The target is a bacterial nucleoside 2-deoxyribosyltransferase.

Target sequence: MKIYLAGPLFSDSERAWLAGMKRQMEYISPDITVIWPYDLIPRDHPEAHDRRKIFELCRSHLDEVDVLVCVLDGPQVDDGTAWEIGYFYSKYANRLPVIGIRTDFRSAGETEHSVVNAMIECSCSKIVHSSNELLTALAHLSLA

Starting minibinder sequence: DIEIDEVLFLEDRRTGRPYLFMFRRDAGGRAELLARSRDGEETIESDDPADAFRRFAERLARR

The predicted pose of the binder on its target:
């Protein structure tokens, strides 16, 4: 099962948390592969600064994965992550799962009844609120 | 036919070794703890997660 891990990569804490999540997800099963955009181009490679190349790599991997996992934390969802959700949903709709994870206590929705923006929330098959809930949801999918 | 009750990711504080624990049940209600590390996986049959964790901790202490 190939998983695309989408989330903000702007700070050391964001990158460290996503690296930890990738490792945890890989422990669920030997059949799980996690595609994490940060790992796609070595940091010392000239292509690490090529925005067009980064975009095409991320987009092409979204065409090949079975599951999208997306981090929804922040005062609003990261725009790169939101684009990846929209792209994946437009291709696969409900045929392949989109699992959002929001550990942020702050609401980012339009109303008291929403977690994040409606375009993002309604594109998710499921939204979980902890790493353990995420791992549980992925473990169920890996048995199917 | 297997149902996953809970997944936990924990580290052994003595060694820093990470473990993924999976509590799961079959259709007959038989329950087990699966403990996965980088060295492989182990199972303990138990209907009680606390008992399963205690028995796994005893195995680790003997290593």
């Amino acid at each position: 099962m190939k998983i695309y891990l989408a989330g903000p990569l702007f700070s050391d804490s964001e990158r460290a948390w996503l690296a930890g999540m990738k490792r945890q997800m890989e422990y669920i099963s030997p059949d799980i592969t996690v595609i994490w955009p940060y790992d796609l181009i070595p940091r010392d490679h000239p292509e690490a600064h090529d925005r067009r190349k980064i975009f095409e790599l991320c987009r092409s991997h979204l065409d090949e994965v079975d599951v999208l996992v997306c981090v929804l934390d922040g005062p609003q969802v990261d725009d790169g992550t939101a684009w990846e959700i929209g792209y994946f949903y437009s291709k696969y709709a409900n045929r392949l799962p989109v699992i959002g994870i929001r550990t942020d206590f702050r609401s980012a929705g339009e109303t008291e009844h929403s977690v994040v923006n409606a375009m993002i929330e309604c594109s998710c098959s499921k939204i979980v609120h902890s790493s353990n809930e995420l791992l549980t949801a992925l473990a169920h999918l890996s048995l199917a | 036919d297997i149902e996953i009750d809970e997944v936990l990711f924990l580290e052994d504080r003595r060694t820093g070794r990470p473990y993924l624990f999976m509590f799961r049940r079959d259709a007959g209600g038989r329950a087990e703890l699966l403990a996965r590390s980088r060295d492989g996986e182990e199972t303990i049959e138990s209907d009680d997660p606390a008992d399963a964790f205690r028995r796994f901790a005893e195995r680790l202490a003997r290593r």

All structures and effects on binding are computed rather than measured, and reflect how a prediction model judges the interface.

## Round 1: M22L and R36L

M22L and R36L put leucine on the binder's second and third strands. The starting design has no reliable placement on the target, so neither original residue has assignable contacts. Predicted affinity is lower. The variant also lacks a settled position, and the start remains the parent.

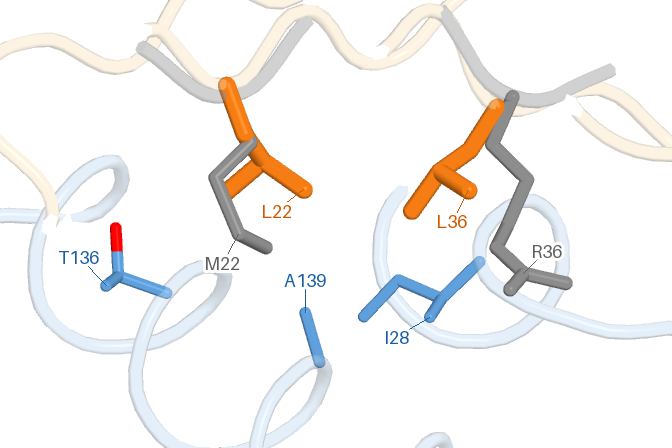
M22L and R36L near target Ile28, Thr136 and Ala139, with the parent laid onto the variant's pose, old side chains in gray, new ones in orange and target residues in blue. These views use one predicted model apiece and draw its polar contacts as dashes; only those that persist from model to model count as bonds in the text.

## Round 2: R36M and S37N

On the third strand, R36M removes a positive charge and S37N enlarges the polar residue beside it. Computed binding goes down, and both are dropped. With neither design docked reliably, contacts offer no explanation.

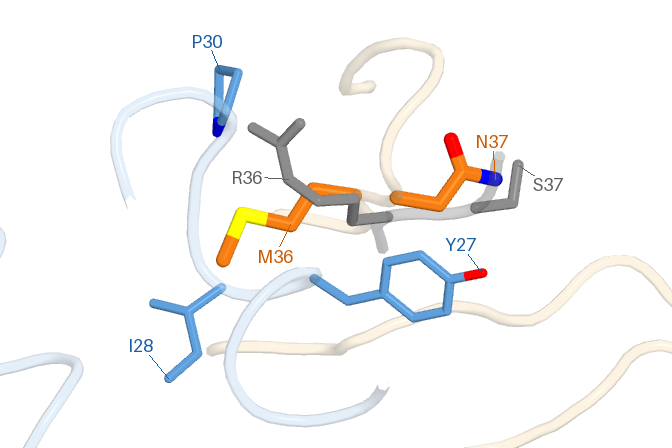
R36M and S37N beside target Tyr27, Ile28 and Pro30.

## Round 3: I4V and P18Q

I4V trims a carbon from a first-strand side chain, while P18Q replaces a rigid second-strand proline with glutamine. The variant is less likely to bind, by the model. Its placement stays uncertain, and the two effects cannot be separated.

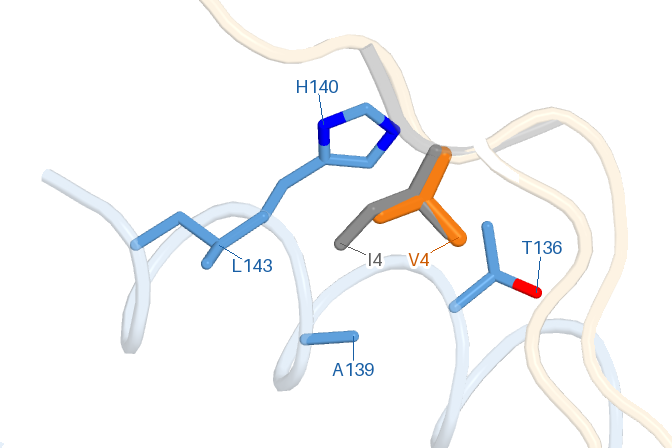
I4V with target Thr136, Ala139, His140 and Leu143.

## Round 4: F9W and R36Y

F9W enlarges an aromatic ring on the first strand, and R36Y introduces one on the third. Predicted affinity is lower than the parent's. The added aromatic surface produces no defined binding mode.

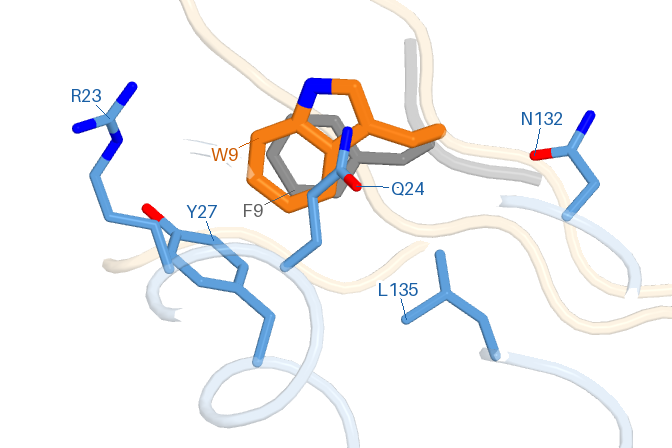
F9W among target Arg23, Gln24, Tyr27, Asn132 and Leu135.

## Round 5: L8A

L8A cuts a first-strand leucine, with no established target partner, back to a methyl group. Computed binding goes down. The loss belongs to this one mutation, but the complex is too uncertain to show why.

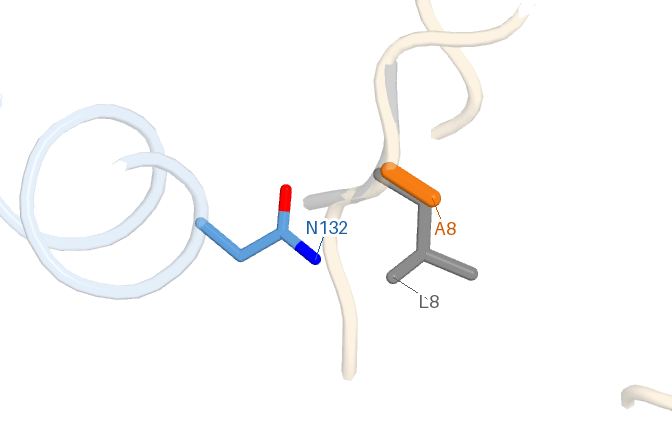
L8A next to target Asn132.

## Round 6: F9M and L20F

F9M exchanges the first-strand ring for a flexible chain, and L20F adds a ring to the second strand. By the model, binding is less likely. No dependable interface emerges, and the starting design is still the parent.

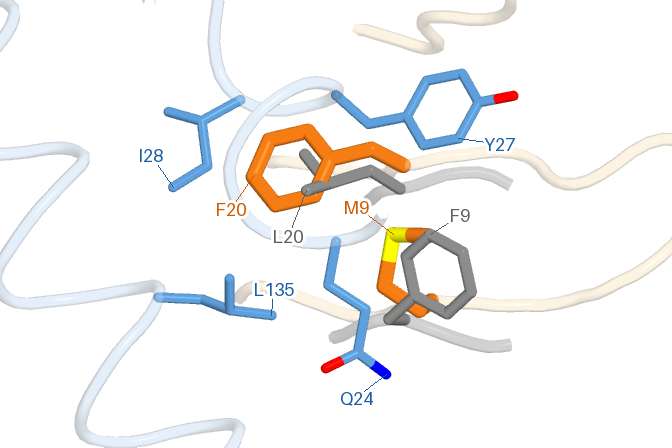
F9M and L20F with target Gln24, Tyr27, Ile28 and Leu135.

## Round 7: E3R and V7A

E3R reverses a charge on the first strand, and V7A shrinks a branched side chain farther along it. Neither old residue has defined contacts. Predicted affinity is higher, and this variant becomes the parent.

The binder now has a defined position. Its Ala7 rests against Leu135 and Thr136 on a target helix and makes a backbone hydrogen bond to that threonine, while its Arg3 only grazes target His140. The small methyl group plausibly lets the strand approach the helix, although this pair alone cannot assign the credit.

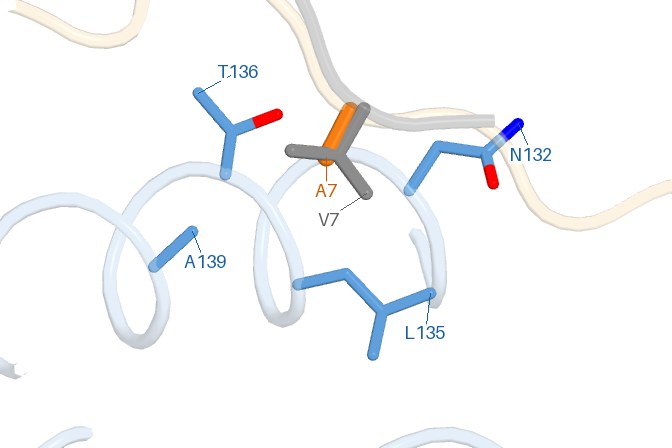
V7A facing target Asn132, Leu135, Thr136 and Ala139.

## Round 8: A7G

A7G removes the binder methyl group that lies against target Leu135 and Thr136. Computed binding goes down sharply, and the docking becomes uncertain. Glycine probably leaves the nonpolar contact unfilled and loosens a stretch of backbone that hydrogen-bonds to the target.

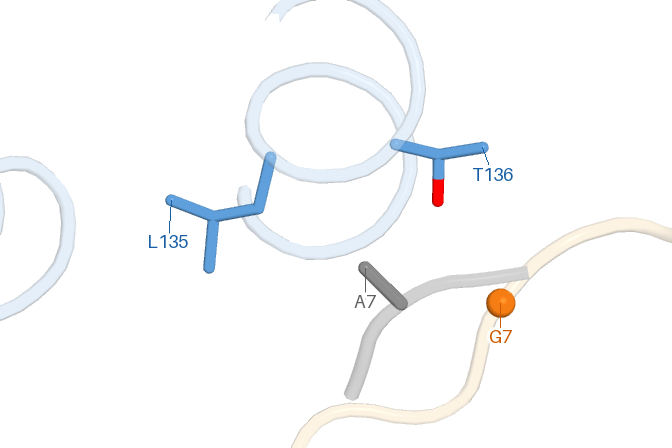
A7G opposite target Leu135 and Thr136.

## Round 9: A7V

A7V restores valine where alanine meets target Leu135 and Thr136, leaving E3R as the only difference from the start. The model rates the variant less likely to bind and no longer places it reliably. Binder Arg3 is therefore insufficient for the predicted interface without Ala7. Valine's branch may hold the strand too far from the helix.

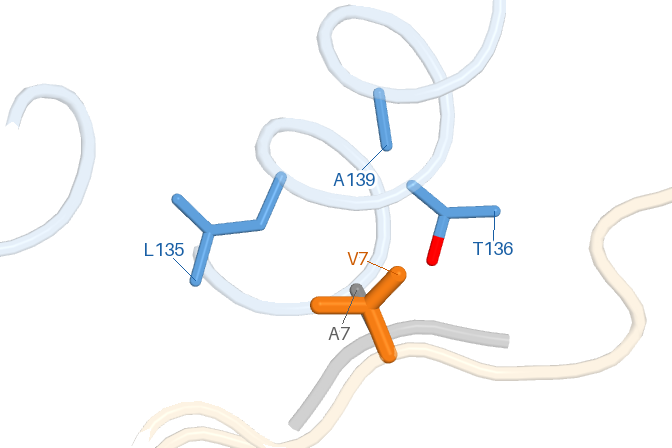
A7V with target Leu135, Thr136 and Ala139.

## Round 10: E6S and A7M

E6S shortens a glutamate that brushes target Thr136, and A7M lengthens the side chain facing target Leu135 and Thr136. Predicted affinity is much lower, with no trustworthy placement. Crowding by methionine would fit a space sized for alanine, though the serine's effect is not separated here.

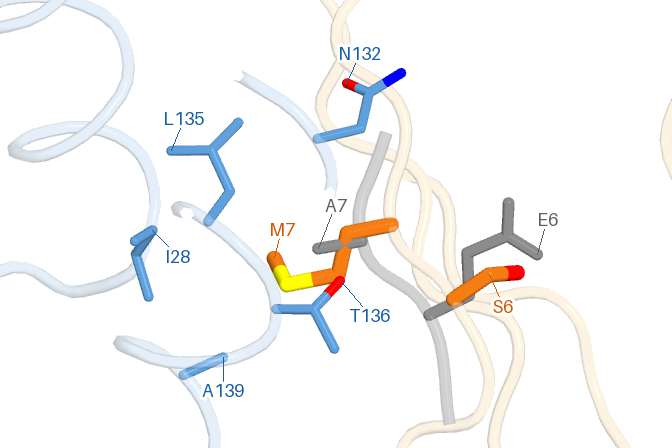
E6S and A7M near target Ile28, Asn132, Leu135, Thr136 and Ala139.

## Round 11: R36F

R36F replaces the third-strand arginine that hydrogen-bonds to the backbone of target Ile28. Computed binding goes down steeply, and the interface loses definition. A phenyl ring cannot donate that hydrogen bond, which is a likely cause.

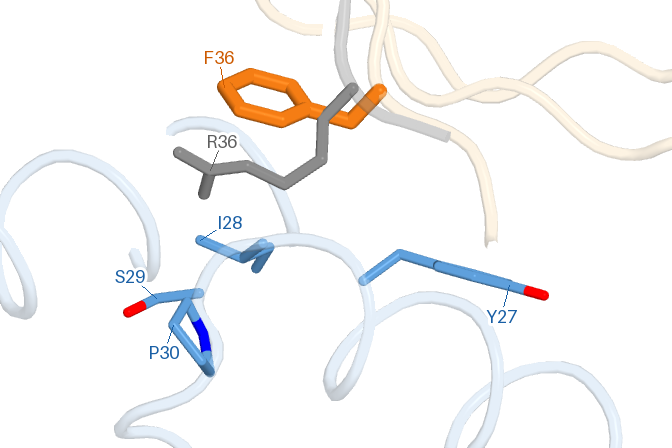
R36F beside target Tyr27, Ile28, Ser29 and Pro30.

## Round 12: F9Y and R36K

F9Y adds a hydroxyl to binder Phe9, which lies against target Gln24 and Tyr27 and makes a backbone hydrogen bond to target Asn132. R36K changes the donor to the backbone of target Ile28. The pair is less likely to bind, by the model, and the parent stands. New contacts cannot be assigned. Burying a hydroxyl may be costly, but this round isolates neither mutation.

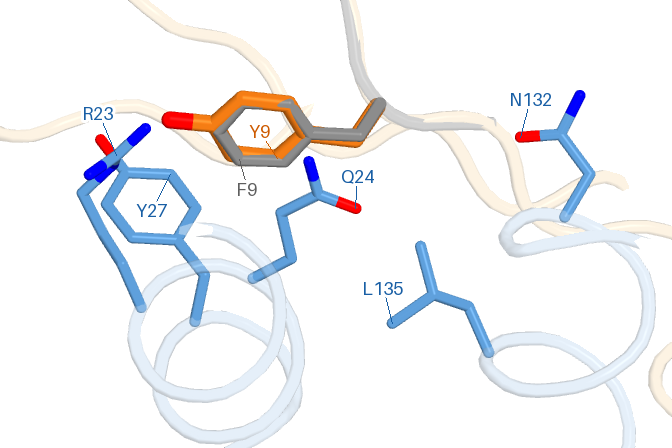
F9Y among target Arg23, Gln24, Tyr27, Asn132 and Leu135.

## Round 13: I4V and M22I

I4V shortens a side chain touching target Ala139, His140 and Leu143. M22I replaces a methionine in marginal contact with target Ile28 and Ala139. Computed binding goes up, and both mutations are carried forward.

Binder Val4 loses target Leu143 but keeps the other two partners and gains a backbone hydrogen bond to target His140. Binder Ile22 settles against target Ala139, and binder Leu20 now reaches target Leu135. Compact, beta-branched residues suit strands and may seat the sheet closer to the helix, though either mutation could account for the gain.

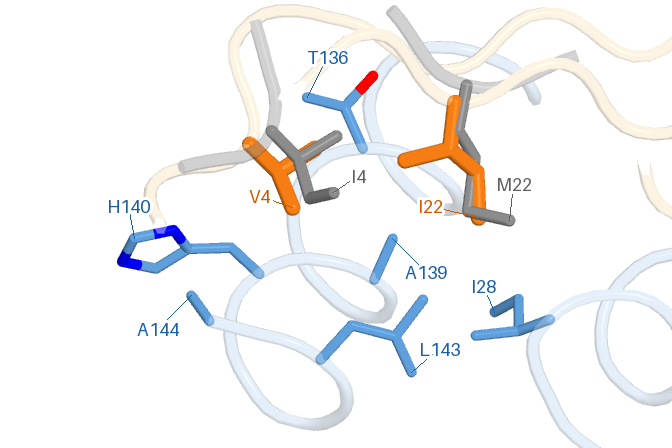
I4V and M22I with target Ile28, Ala139, His140 and Leu143.

## Round 14: R36K

R36K now comes alone, in a parent whose Arg36 leans on target Ile28 without the earlier hydrogen bond. Predicted affinity is higher, and lysine joins the parent.

Binder Lys36 both touches target Ile28 and hydrogen-bonds to its backbone. Its shorter reach may place the charged tip better while retaining nonpolar contact. The result casts suspicion on F9Y in round 12, although the parents differ.

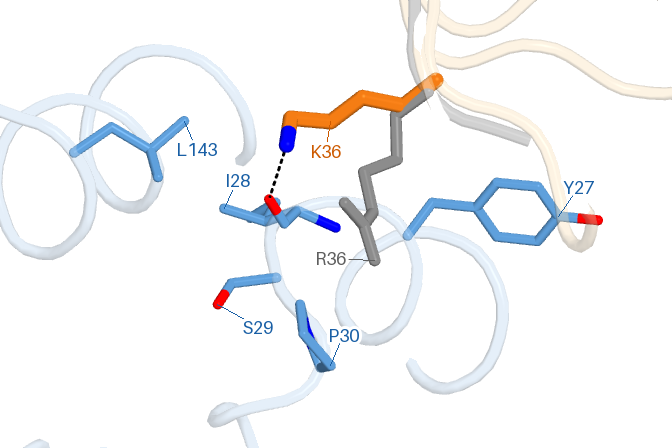
R36K near target Tyr27, Ile28, Ser29, Pro30 and Leu143.

## Round 15: L20R and R38F

L20R puts a charge where the binder's leucine meets target Tyr27 and Ile28. R38F replaces a loop arginine that hydrogen-bonds to target Tyr27. By the model, the variant is far less likely to bind, and its position is unresolved. A charge in a nonpolar patch, the loss of a hydrogen bond donor, or both could be responsible.

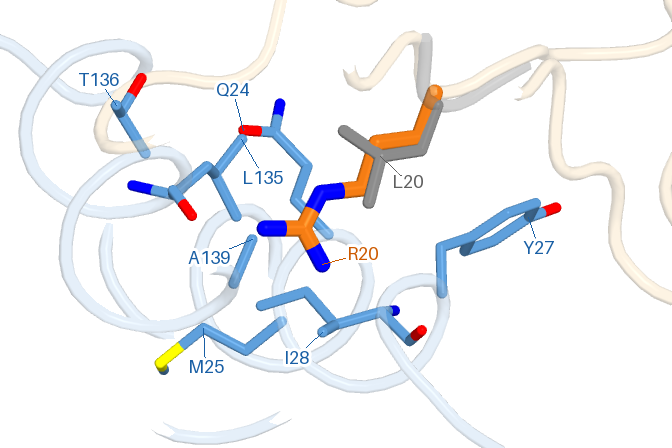
L20R near target Tyr27, Ile28 and Leu135, with the variant laid onto the parent's pose.

## Round 16: V4L and L8N

V4L alters the residue that contacts target Ala139 and His140 and makes a backbone hydrogen bond to the latter. L8N swaps a leucine lying against target Asn132 for an amide. Predicted affinity is far lower, and no reliable complex results. Both new residues favor strands less than those they replace, so the first strand may hold its shape less well.

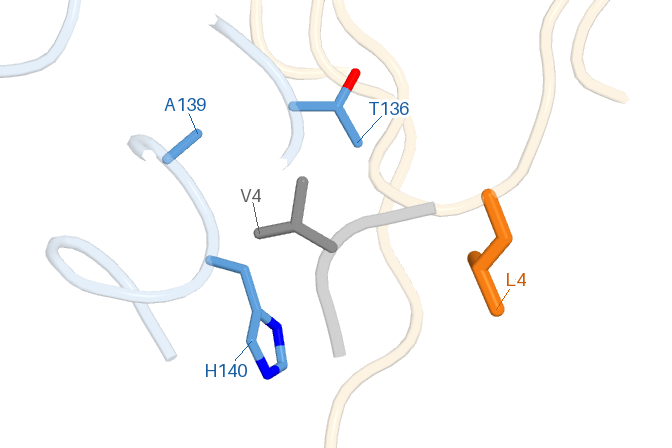
V4L beside target Thr136, Ala139 and His140, with the variant superimposed on the parent's pose.

## Round 17: P18I and K36N

P18I replaces the proline resting on target Tyr27, and K36N shortens the lysine bonded to the backbone of target Ile28. Computed binding goes down greatly, leaving the placement in doubt. Asparagine may be too short to make lysine's contacts, and isoleucine may fit the tyrosine ring less well than proline.

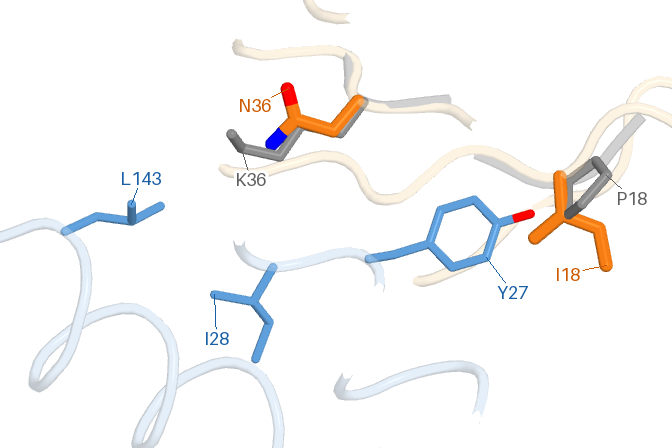
P18I and K36N near target Tyr27, Ile28 and Leu143, with the variant overlaid on the parent's pose.

## Round 18: E6H and I22P

E6H changes the glutamate at the fringe of target Thr136, and I22P replaces the isoleucine against target Ala139. The model finds binding much less likely and gives no dependable contacts. Proline lacks a backbone amide hydrogen and could disrupt the second strand's pairing, although histidine may also contribute.

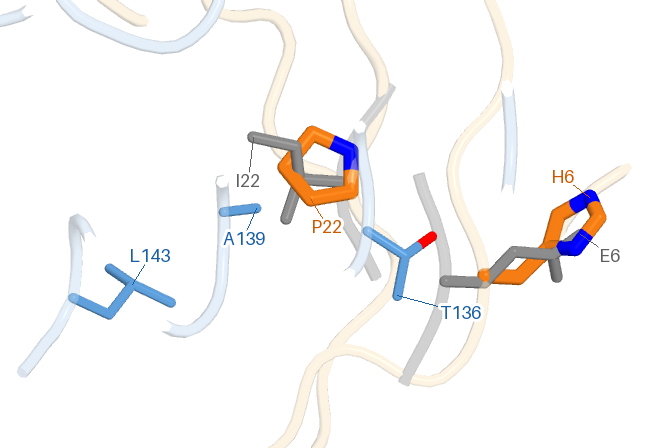
E6H and I22P with target Thr136, Ala139 and Leu143.

## Round 19: E6S and L8A

E6S and L8A shrink two first-strand residues, the glutamate skimming target Thr136 and the leucine touching target Asn132. Predicted affinity is higher, and both are kept.

Binder Ser6 and Ala8 make only light contact with those same partners, so the contacts do not explain the gain. L8A alone lowers computed binding in round 5, which suggests that its effect depends on the surrounding sequence or that E6S outweighs it.

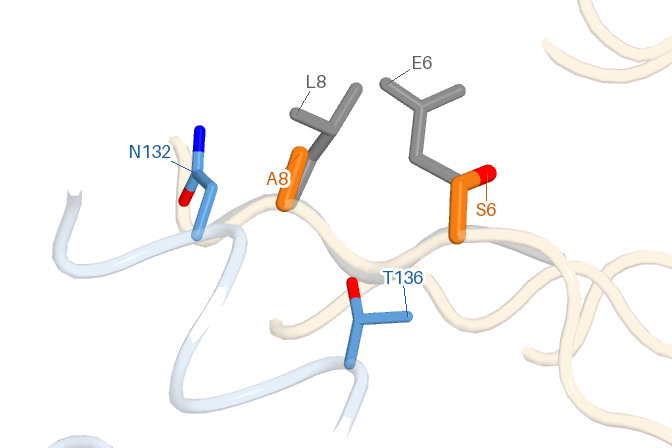
E6S and L8A beside target Asn132 and Thr136.

## The final design and what the predictions favor

The round 19 variant is the best overall, with predicted affinity far higher than the start's and a confidently modelled interface. It carries E3R, I4V, E6S, V7A, L8A, M22I and R36K.

Final sequence: DIRVDSAAFLEDRRTGRPYLFIFRRDAGGRAELLAKSRDGEETIESDDPADAFRRFAERLARR

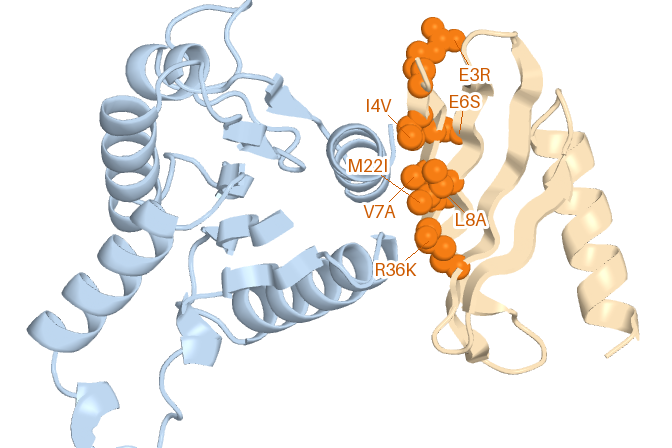
The whole final complex, with the target in pale blue, the binder in pale orange and side chains that differ from the start as orange spheres.

The predictions favor a sheet lying close against the target's helices, with backbone hydrogen bonds from binder positions 4, 7 and 9 to target His140, Thr136 and Asn132, respectively. The clearest preference is for alanine at binder position 7, where both glycine and valine lower predicted affinity. Compact, branched side chains at binder positions 4 and 22, supported as a pair, cover target Ala139. At the edge, binder Ile2 and Arg3 touch target Ala144 and His140, and binder Arg24 bonds to the backbone of target Leu143.

Around target Tyr27 and Ile28, the favored surface is nonpolar, formed by binder Phe9, Pro18 and Leu20, and flanked by long hydrogen bond donors. Binder Lys36 reaches the backbone of target Ile28, and binder Arg38 bonds to target Tyr27. Of these, only the lysine is supported by a single mutation.

The predictions disfavor phenylalanine at binder position 36. Less certainly, because the mutations come in pairs, they argue against a longer side chain at 4 or 7, tyrosine at 9, a charge at 20, proline at 22, a short amide at 36 and loss of the donor at 38.